# Fitting a nanobody to the helices and strands of PAG1

A surface that mixes oily and charged side chains poses a double problem: a binder must shield the first from water without burying the second unpaired. This site on PAG1, a protein from Curionopolis virus, was such a surface, with hydrophobic and acidic residues interspersed along helices beside a pair of strands.

Target: MKSLGDWLFQYSLDRSLFVTRMFESEEEFLDFYVDLYIACKSVNESIHVTVTRSLIDPFHVIFRIWQT

Starting nanobody: EVQLVESGGGLVQPGGSLRLSCAASGVKYYVFASGWFRQAPGKGREFVATHRSTRTGSRTNYADSVKGRFTISRDNAGNSVYLQMNSLRAEDTAVYYCLFLEFDFSSGFETYEYWGQGTQVTVSS

A model of the two together, with the target as the first chain:
Amino acid sequence: MKSLGDWLFQYSLDRSLFVTRMFESEEEFLDFYVDLYIACKSVNESIHVTVTRSLIDPFHVIFRIWQT
Amino acid sequence: EVQLVESGGGLVQPGGSLRLSCAASGVKYYVFASGWFRQAPGKGREFVATHRSTRTGSRTNYADSVKGRFTISRDNAGNSVYLQMNSLRAEDTAVYYCLFLEFDFSSGFETYEYWGQGTQVTVSS
Repeated sequence: MKSLGDWLFQYSLDRSLFVTRMFESEEEFLDFYVDLYIACKSVNESIHVTVTRSLIDPFHVIFRIWQT
Repeated sequence: EVQLVESGGGLVQPGGSLRLSCAASGVKYYVFASGWFRQAPGKGREFVATHRSTRTGSRTNYADSVKGRFTISRDNAGNSVYLQMNSLRAEDTAVYYCLFLEFDFSSGFETYEYWGQGTQVTVSS
């Protein structure tokens, strides 16, 4: 499967994007989030990443990527 | 209120070195990553470096343009991040902004970003 980063390069930045991903550990999640954040800000500083997790299933994470 | 104070910028000759510092105060949650971006006149903000503490050490990432010349580090106890800049070039001239990413355990893993006001680095002979 192509990474989230690969998909972002192909997707229009004029839209809000929701992506869901499962992680096996807190460390895996934090590594991915930092990589995603860097990738988004490297495209445009107005691109923001919002993270939503629940206490019930904290490793099923929803990322919202959006631009002001 | 979280405040970030950058310091260490200035005027330096090509080939010289500078060390930038960024100290955070008022942090309430867990700062899981910190880093530096820069912005040259007439350009967008560019990624420079990030640091994340891990169970076994740290994970750092660098922009290709600064690899081998810049080193990011963070103190063990504090909310401070540093950027050692060696072999500086004219193209490194920019306002450097520090970044802290903070994690809120209590609200379902929401994250917050904080940016400093910037410190000017000028590389000129």

All structures and binding outcomes here came from a prediction model, and none was measured experimentally. Residues are numbered sequentially along each chain, not by an antibody scheme. Each variant was built on and compared with the baseline, the best design up to that point.

## CDR3 across the helix and strands

The binder mutation L99M was predicted to be harmless. Methionine rested against the target's Y37 as leucine had, suggesting that either flexible hydrophobic side chain could serve. The baseline kept leucine.

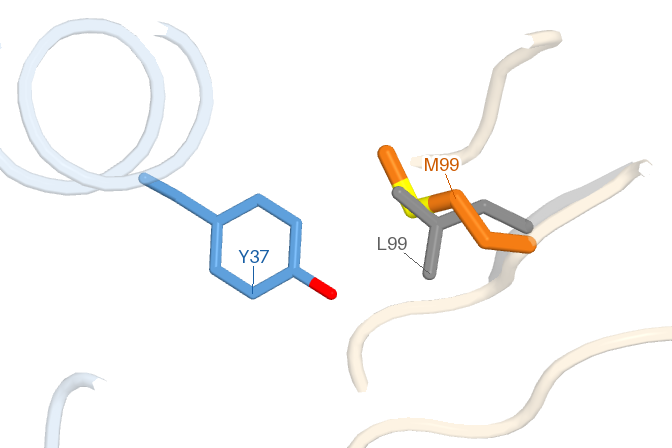
L99M beside the target's Y37, with the old side chain gray, the new one orange and target residues blue, as in all close-ups. In every panel, a dashed line is a polar contact in that particular model; the text counts only contacts that most of the models share.

G108E left the expected binding about the same and was not retained. Glycine had made a backbone-to-backbone hydrogen bond with the target's R53, whereas glutamate only grazed that residue, forming no salt bridge. The binder's R55 also stopped packing against the target's E27. Neighbouring opposite charges need not pair up.

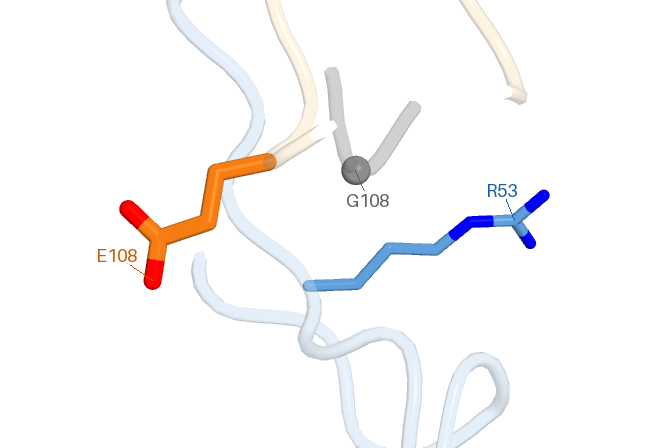
G108E with the target's R53.

With L101Y and F109S together, the nanobody was far less likely to bind, by the model. Leucine had lain against the target's Y37, and phenylalanine against its R53 and P58, but the variant could not be placed reliably. Crowding by tyrosine or lost hydrophobic cover with serine could each have been responsible.

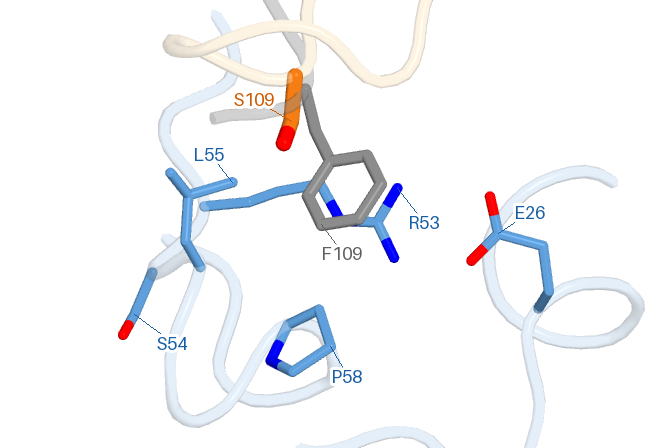
F109S with the target's E26, R53, L55 and P58.

F109I alone made no appreciable difference to the prediction. Isoleucine gave up the ring's packing and merely brushed the target's V51, T52 and R53, while the binder's F105 gained contact with the target's E26. Phenylalanine may have been contributing little, or the new contact may have compensated. The baseline stood.

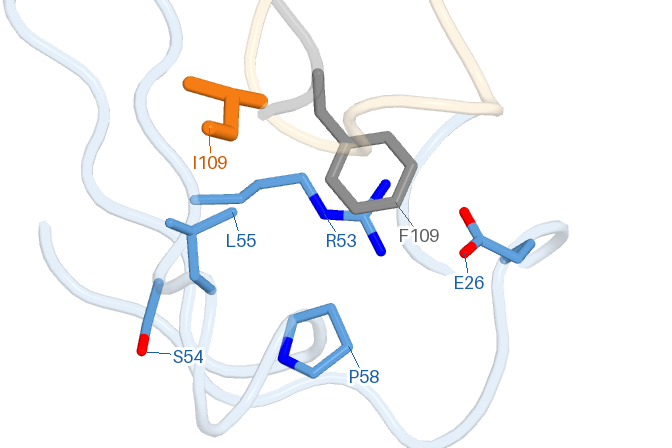
F109I near the target's E26, R53, L55 and P58.

Combining T54S and F109W gave what was expected to be a stronger binder, and both entered the baseline. Serine, like threonine, hardly reached the target's E27. Tryptophan, however, spread over the target's E26, F29, R53 and V61, linking helix to strands. The binder's F105 also met the target's E26, and its W115 formed a hydrogen bond with the target's Y37. The broader ring was the likelier cause, although this variant could not separate the mutations.

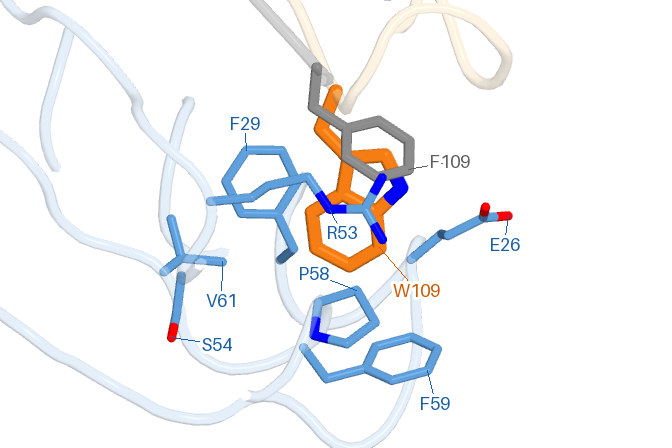
F109W among the target's E26, F29, R53 and V61.

## The acidic face and the loops around it

R59Y was predicted to be harmful and was dropped. Arginine had formed salt bridges with the target's D31 and D35, while tyrosine found no lasting contact. A new hydrogen bond from the binder's W109 to the target's E26 and added packing by its W115 did not compensate. A neutral ring was probably a poor substitute for a positive charge between acids.

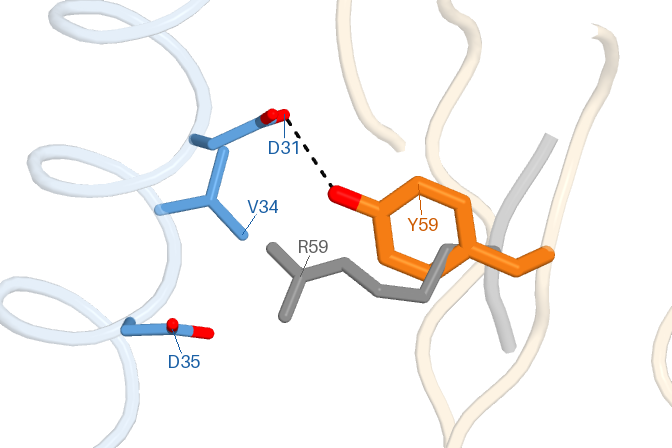
R59Y facing the target's D31, V34 and D35.

The pair Y30H and F105Y made binding less likely, by the model, and neither was kept. Histidine failed to hold the tyrosine's contact with the target's L30, though the new Y105 added a hydrogen bond to the target's E26. The binder's R52 shifted its contacts, and its R55 lost a salt bridge to the target's E27. These losses may have outweighed the new bond, but neither mutation could be blamed individually.

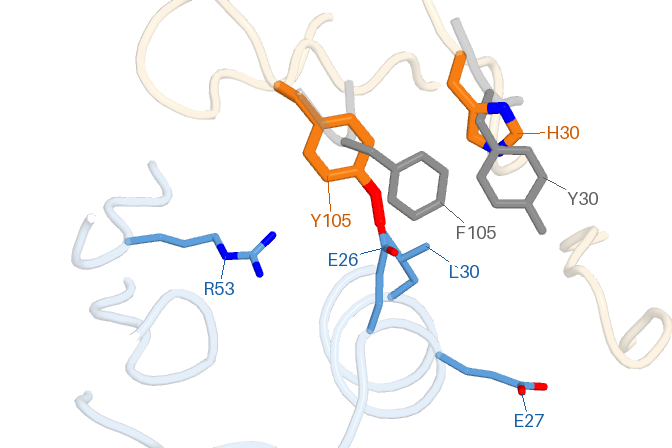
F105Y and Y30H with the target's E26, E27, L30 and R53.

For S54R the prediction was essentially unchanged, so serine stayed. Arginine reached the target's E27 and D31 and formed salt bridges that serine could not. Meanwhile the binder's R52 left the target's E27 and L30 and moved toward V34 and D35. The added charge seemed mostly to redistribute the available partners.

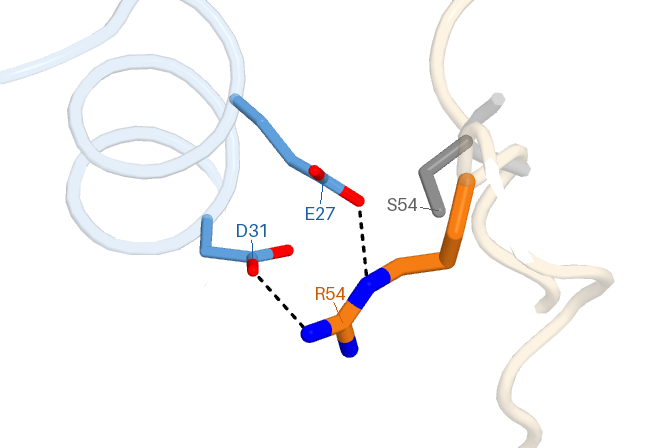
S54R with the target's E27 and D31.

## The strand edge and the hydrophobic stripe

W109D was expected to produce a weaker binder and was set aside. The tryptophan's broad packing gave way to glancing contacts with the target's V51, T52 and R53, and the binder's Y30 and F37 lost their hold on the target's L30 and I38. A short, charged side chain presumably could not cover the hydrophobic F29 and V61 of the target, even with an arginine nearby.

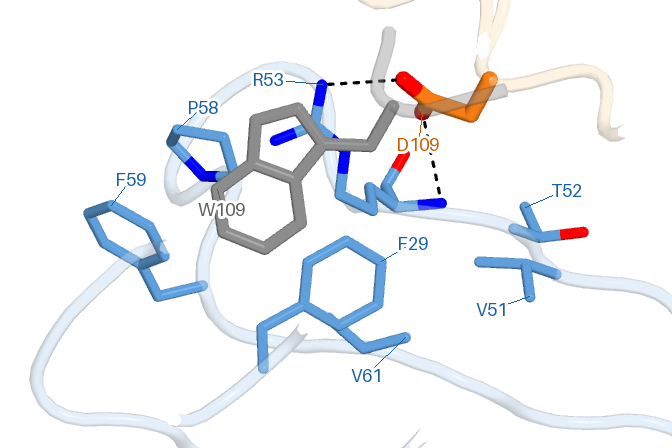
W109D near the target's F29, V51, T52, R53 and V61.

F105S was predicted to be helpful and joined the baseline. Phenylalanine had leaned on the target's E26, which serine scarcely touched. Other binder residues gained packing, however: L101 on the target's V34, F103 on E26 and W109 on S25, although the binder's E113 lost its hydrogen bond to the target's Y37. Removing a bulky ring beside an acid may have let CDR3 settle more closely.

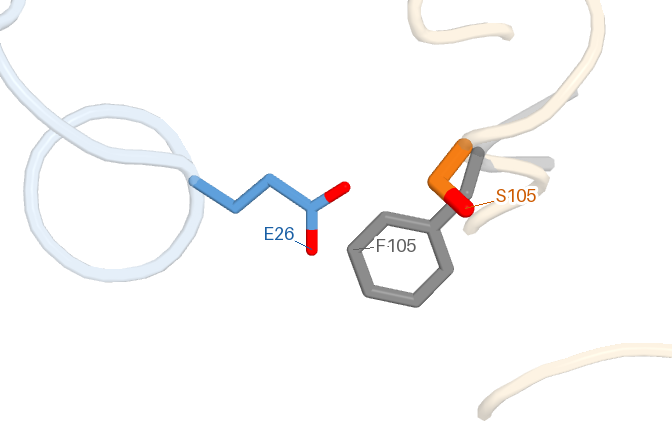
F105S beside the target's E26.

By the model, F32D made the nanobody much less likely to bind, and it was discarded. Phenylalanine had covered the target's L30 and Y33, while the aspartate variant had no dependable bound arrangement. Burying a carboxylate against hydrophobic residues, on an already acidic face, was probably too costly.

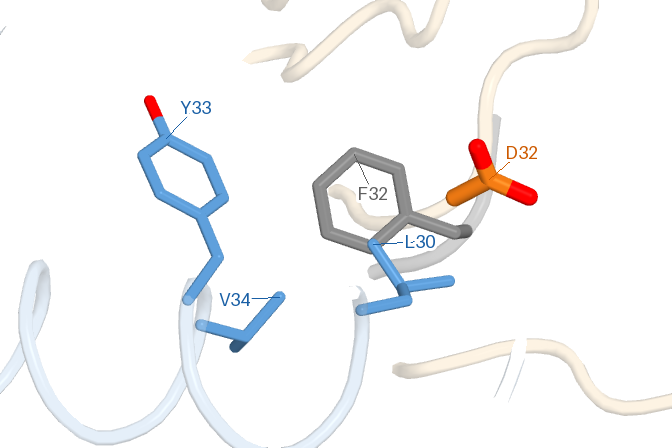
F32D opposite the target's L30, Y33 and V34.

Y30W with E113D was predicted to be harmless, but offered no gain to carry forward. Tryptophan preserved the contact with the target's L30. The shorter acid still lay against the target's Y37 and hydrogen-bonded to it instead of Y33. The binder's A33 and L101 lost contact with the target's V34, yet retaining each side chain's general chemistry apparently sufficed.

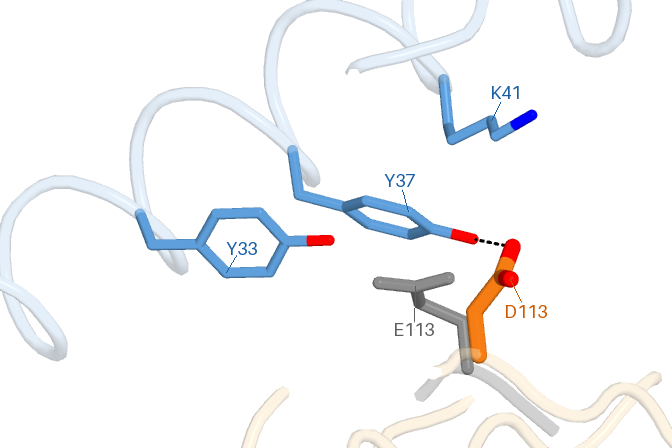
E113D with the target's Y33, Y37 and K41.

Together, R59L and L101Y were expected to give a far weaker binder and were rejected. Arginine had paired with the target's D31 and D35, and leucine had fitted against its V34 and Y37. No trustworthy complex emerged afterward. Both changes were suspect, since replacing R59 had already hurt and L101Y had appeared in another sharply weakened prediction.

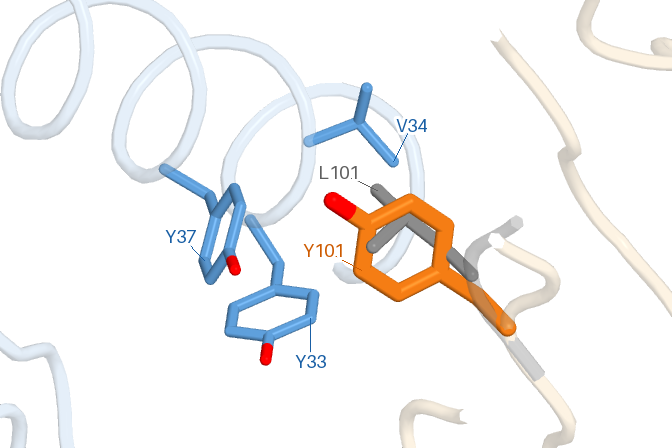
L101Y with the target's Y33, V34 and Y37.

The model made binding much less likely with Y30R and W109H, leaving the baseline in place. Arginine traded packing on the target's L30 for a salt bridge with E26. Histidine hydrogen-bonded to the backbone of the target's R53 and touched L55, abandoning the tryptophan's patch around F23, F29 and V61. The new polar bonds apparently could not replace that hydrophobic cover, though each mutation's share was unknown.

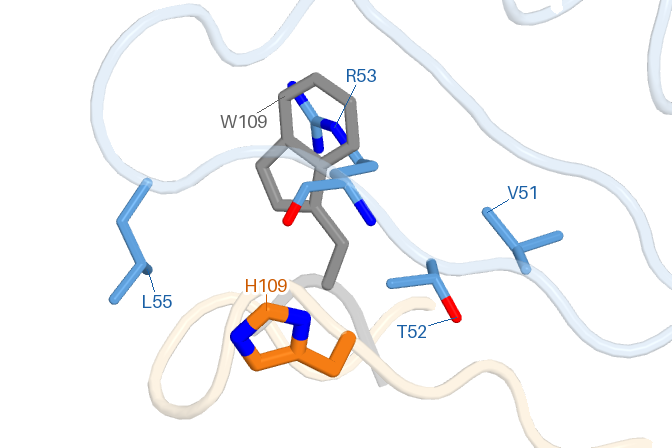
W109H near the target's V51, T52, R53 and L55, with the old binder overlaid on the new pose.

L99P plus L101S was predicted to be very harmful and went no further. Both leucines had contacted the target's Y37, with L101 also reaching V34, and the model found no convincing placement without them. Proline may have distorted the base of CDR3, while serine would have offered little hydrophobic surface.

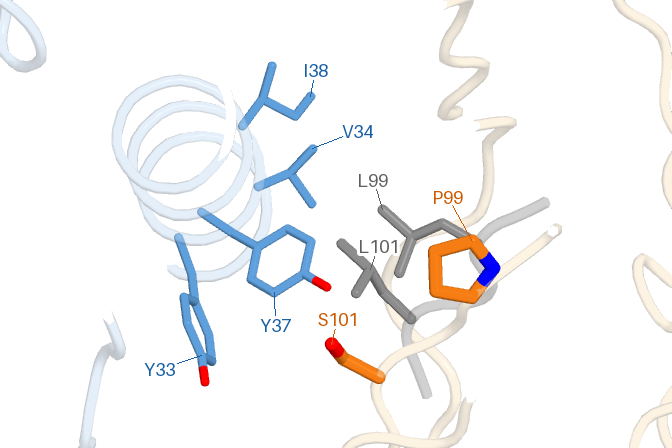
L99P and L101S with the target's Y33, V34, Y37 and I38.

Restoring phenylalanine with W109F gave a much weaker expected binder, so tryptophan remained. The smaller ring still met the target's F29 and R53 but no longer covered F23, S25, E26 or V61. The binder's L101 and T111 also lost packing, on the target's V34 and F29 respectively. This lone mutation isolated the value of tryptophan in this baseline and suggested that its breadth mattered beyond simply being aromatic.

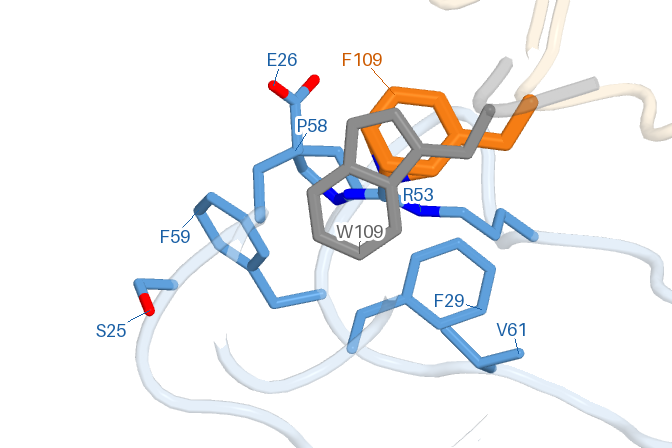
W109F among the target's S25, E26, F29, R53 and V61.

## The interface as a whole

The best design carried T54S, F105S and F109W. It was far more likely to bind than the starting nanobody, by the model, although confidence in its interface was only moderate.

Final nanobody: EVQLVESGGGLVQPGGSLRLSCAASGVKYYVFASGWFRQAPGKGREFVATHRSSRTGSRTNYADSVKGRFTISRDNAGNSVYLQMNSLRAEDTAVYYCLFLEFDSSSGWETYEYWGQGTQVTVSS

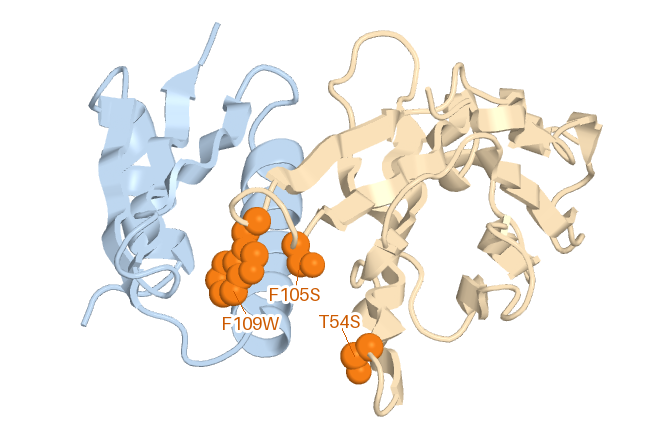
The final complex, with the target pale blue, the binder pale orange and side chains that differ from the start shown as orange spheres.

The predictions favored tryptophan at binder position 109, spanning the target's helix and strands around F29, R53 and V61, and a small serine over an aromatic ring at binder position 105. Along the helix, they favored hydrophobic cover: the binder's F32 on the target's L30 and Y33, a large aromatic at binder position 30, and leucine or methionine at 99 against the target's Y37. Leucine looked safest at binder position 101, though it was never changed alone.

On the acidic face, they favored keeping the binder's R59 between the target's D31 and D35. The binder's R52 and R55 already served the target's E27, and another arginine brought no predicted gain. The changes to avoid were placing acids against hydrophobic patches, shrinking the tryptophan, and giving up broad packing for isolated polar bonds.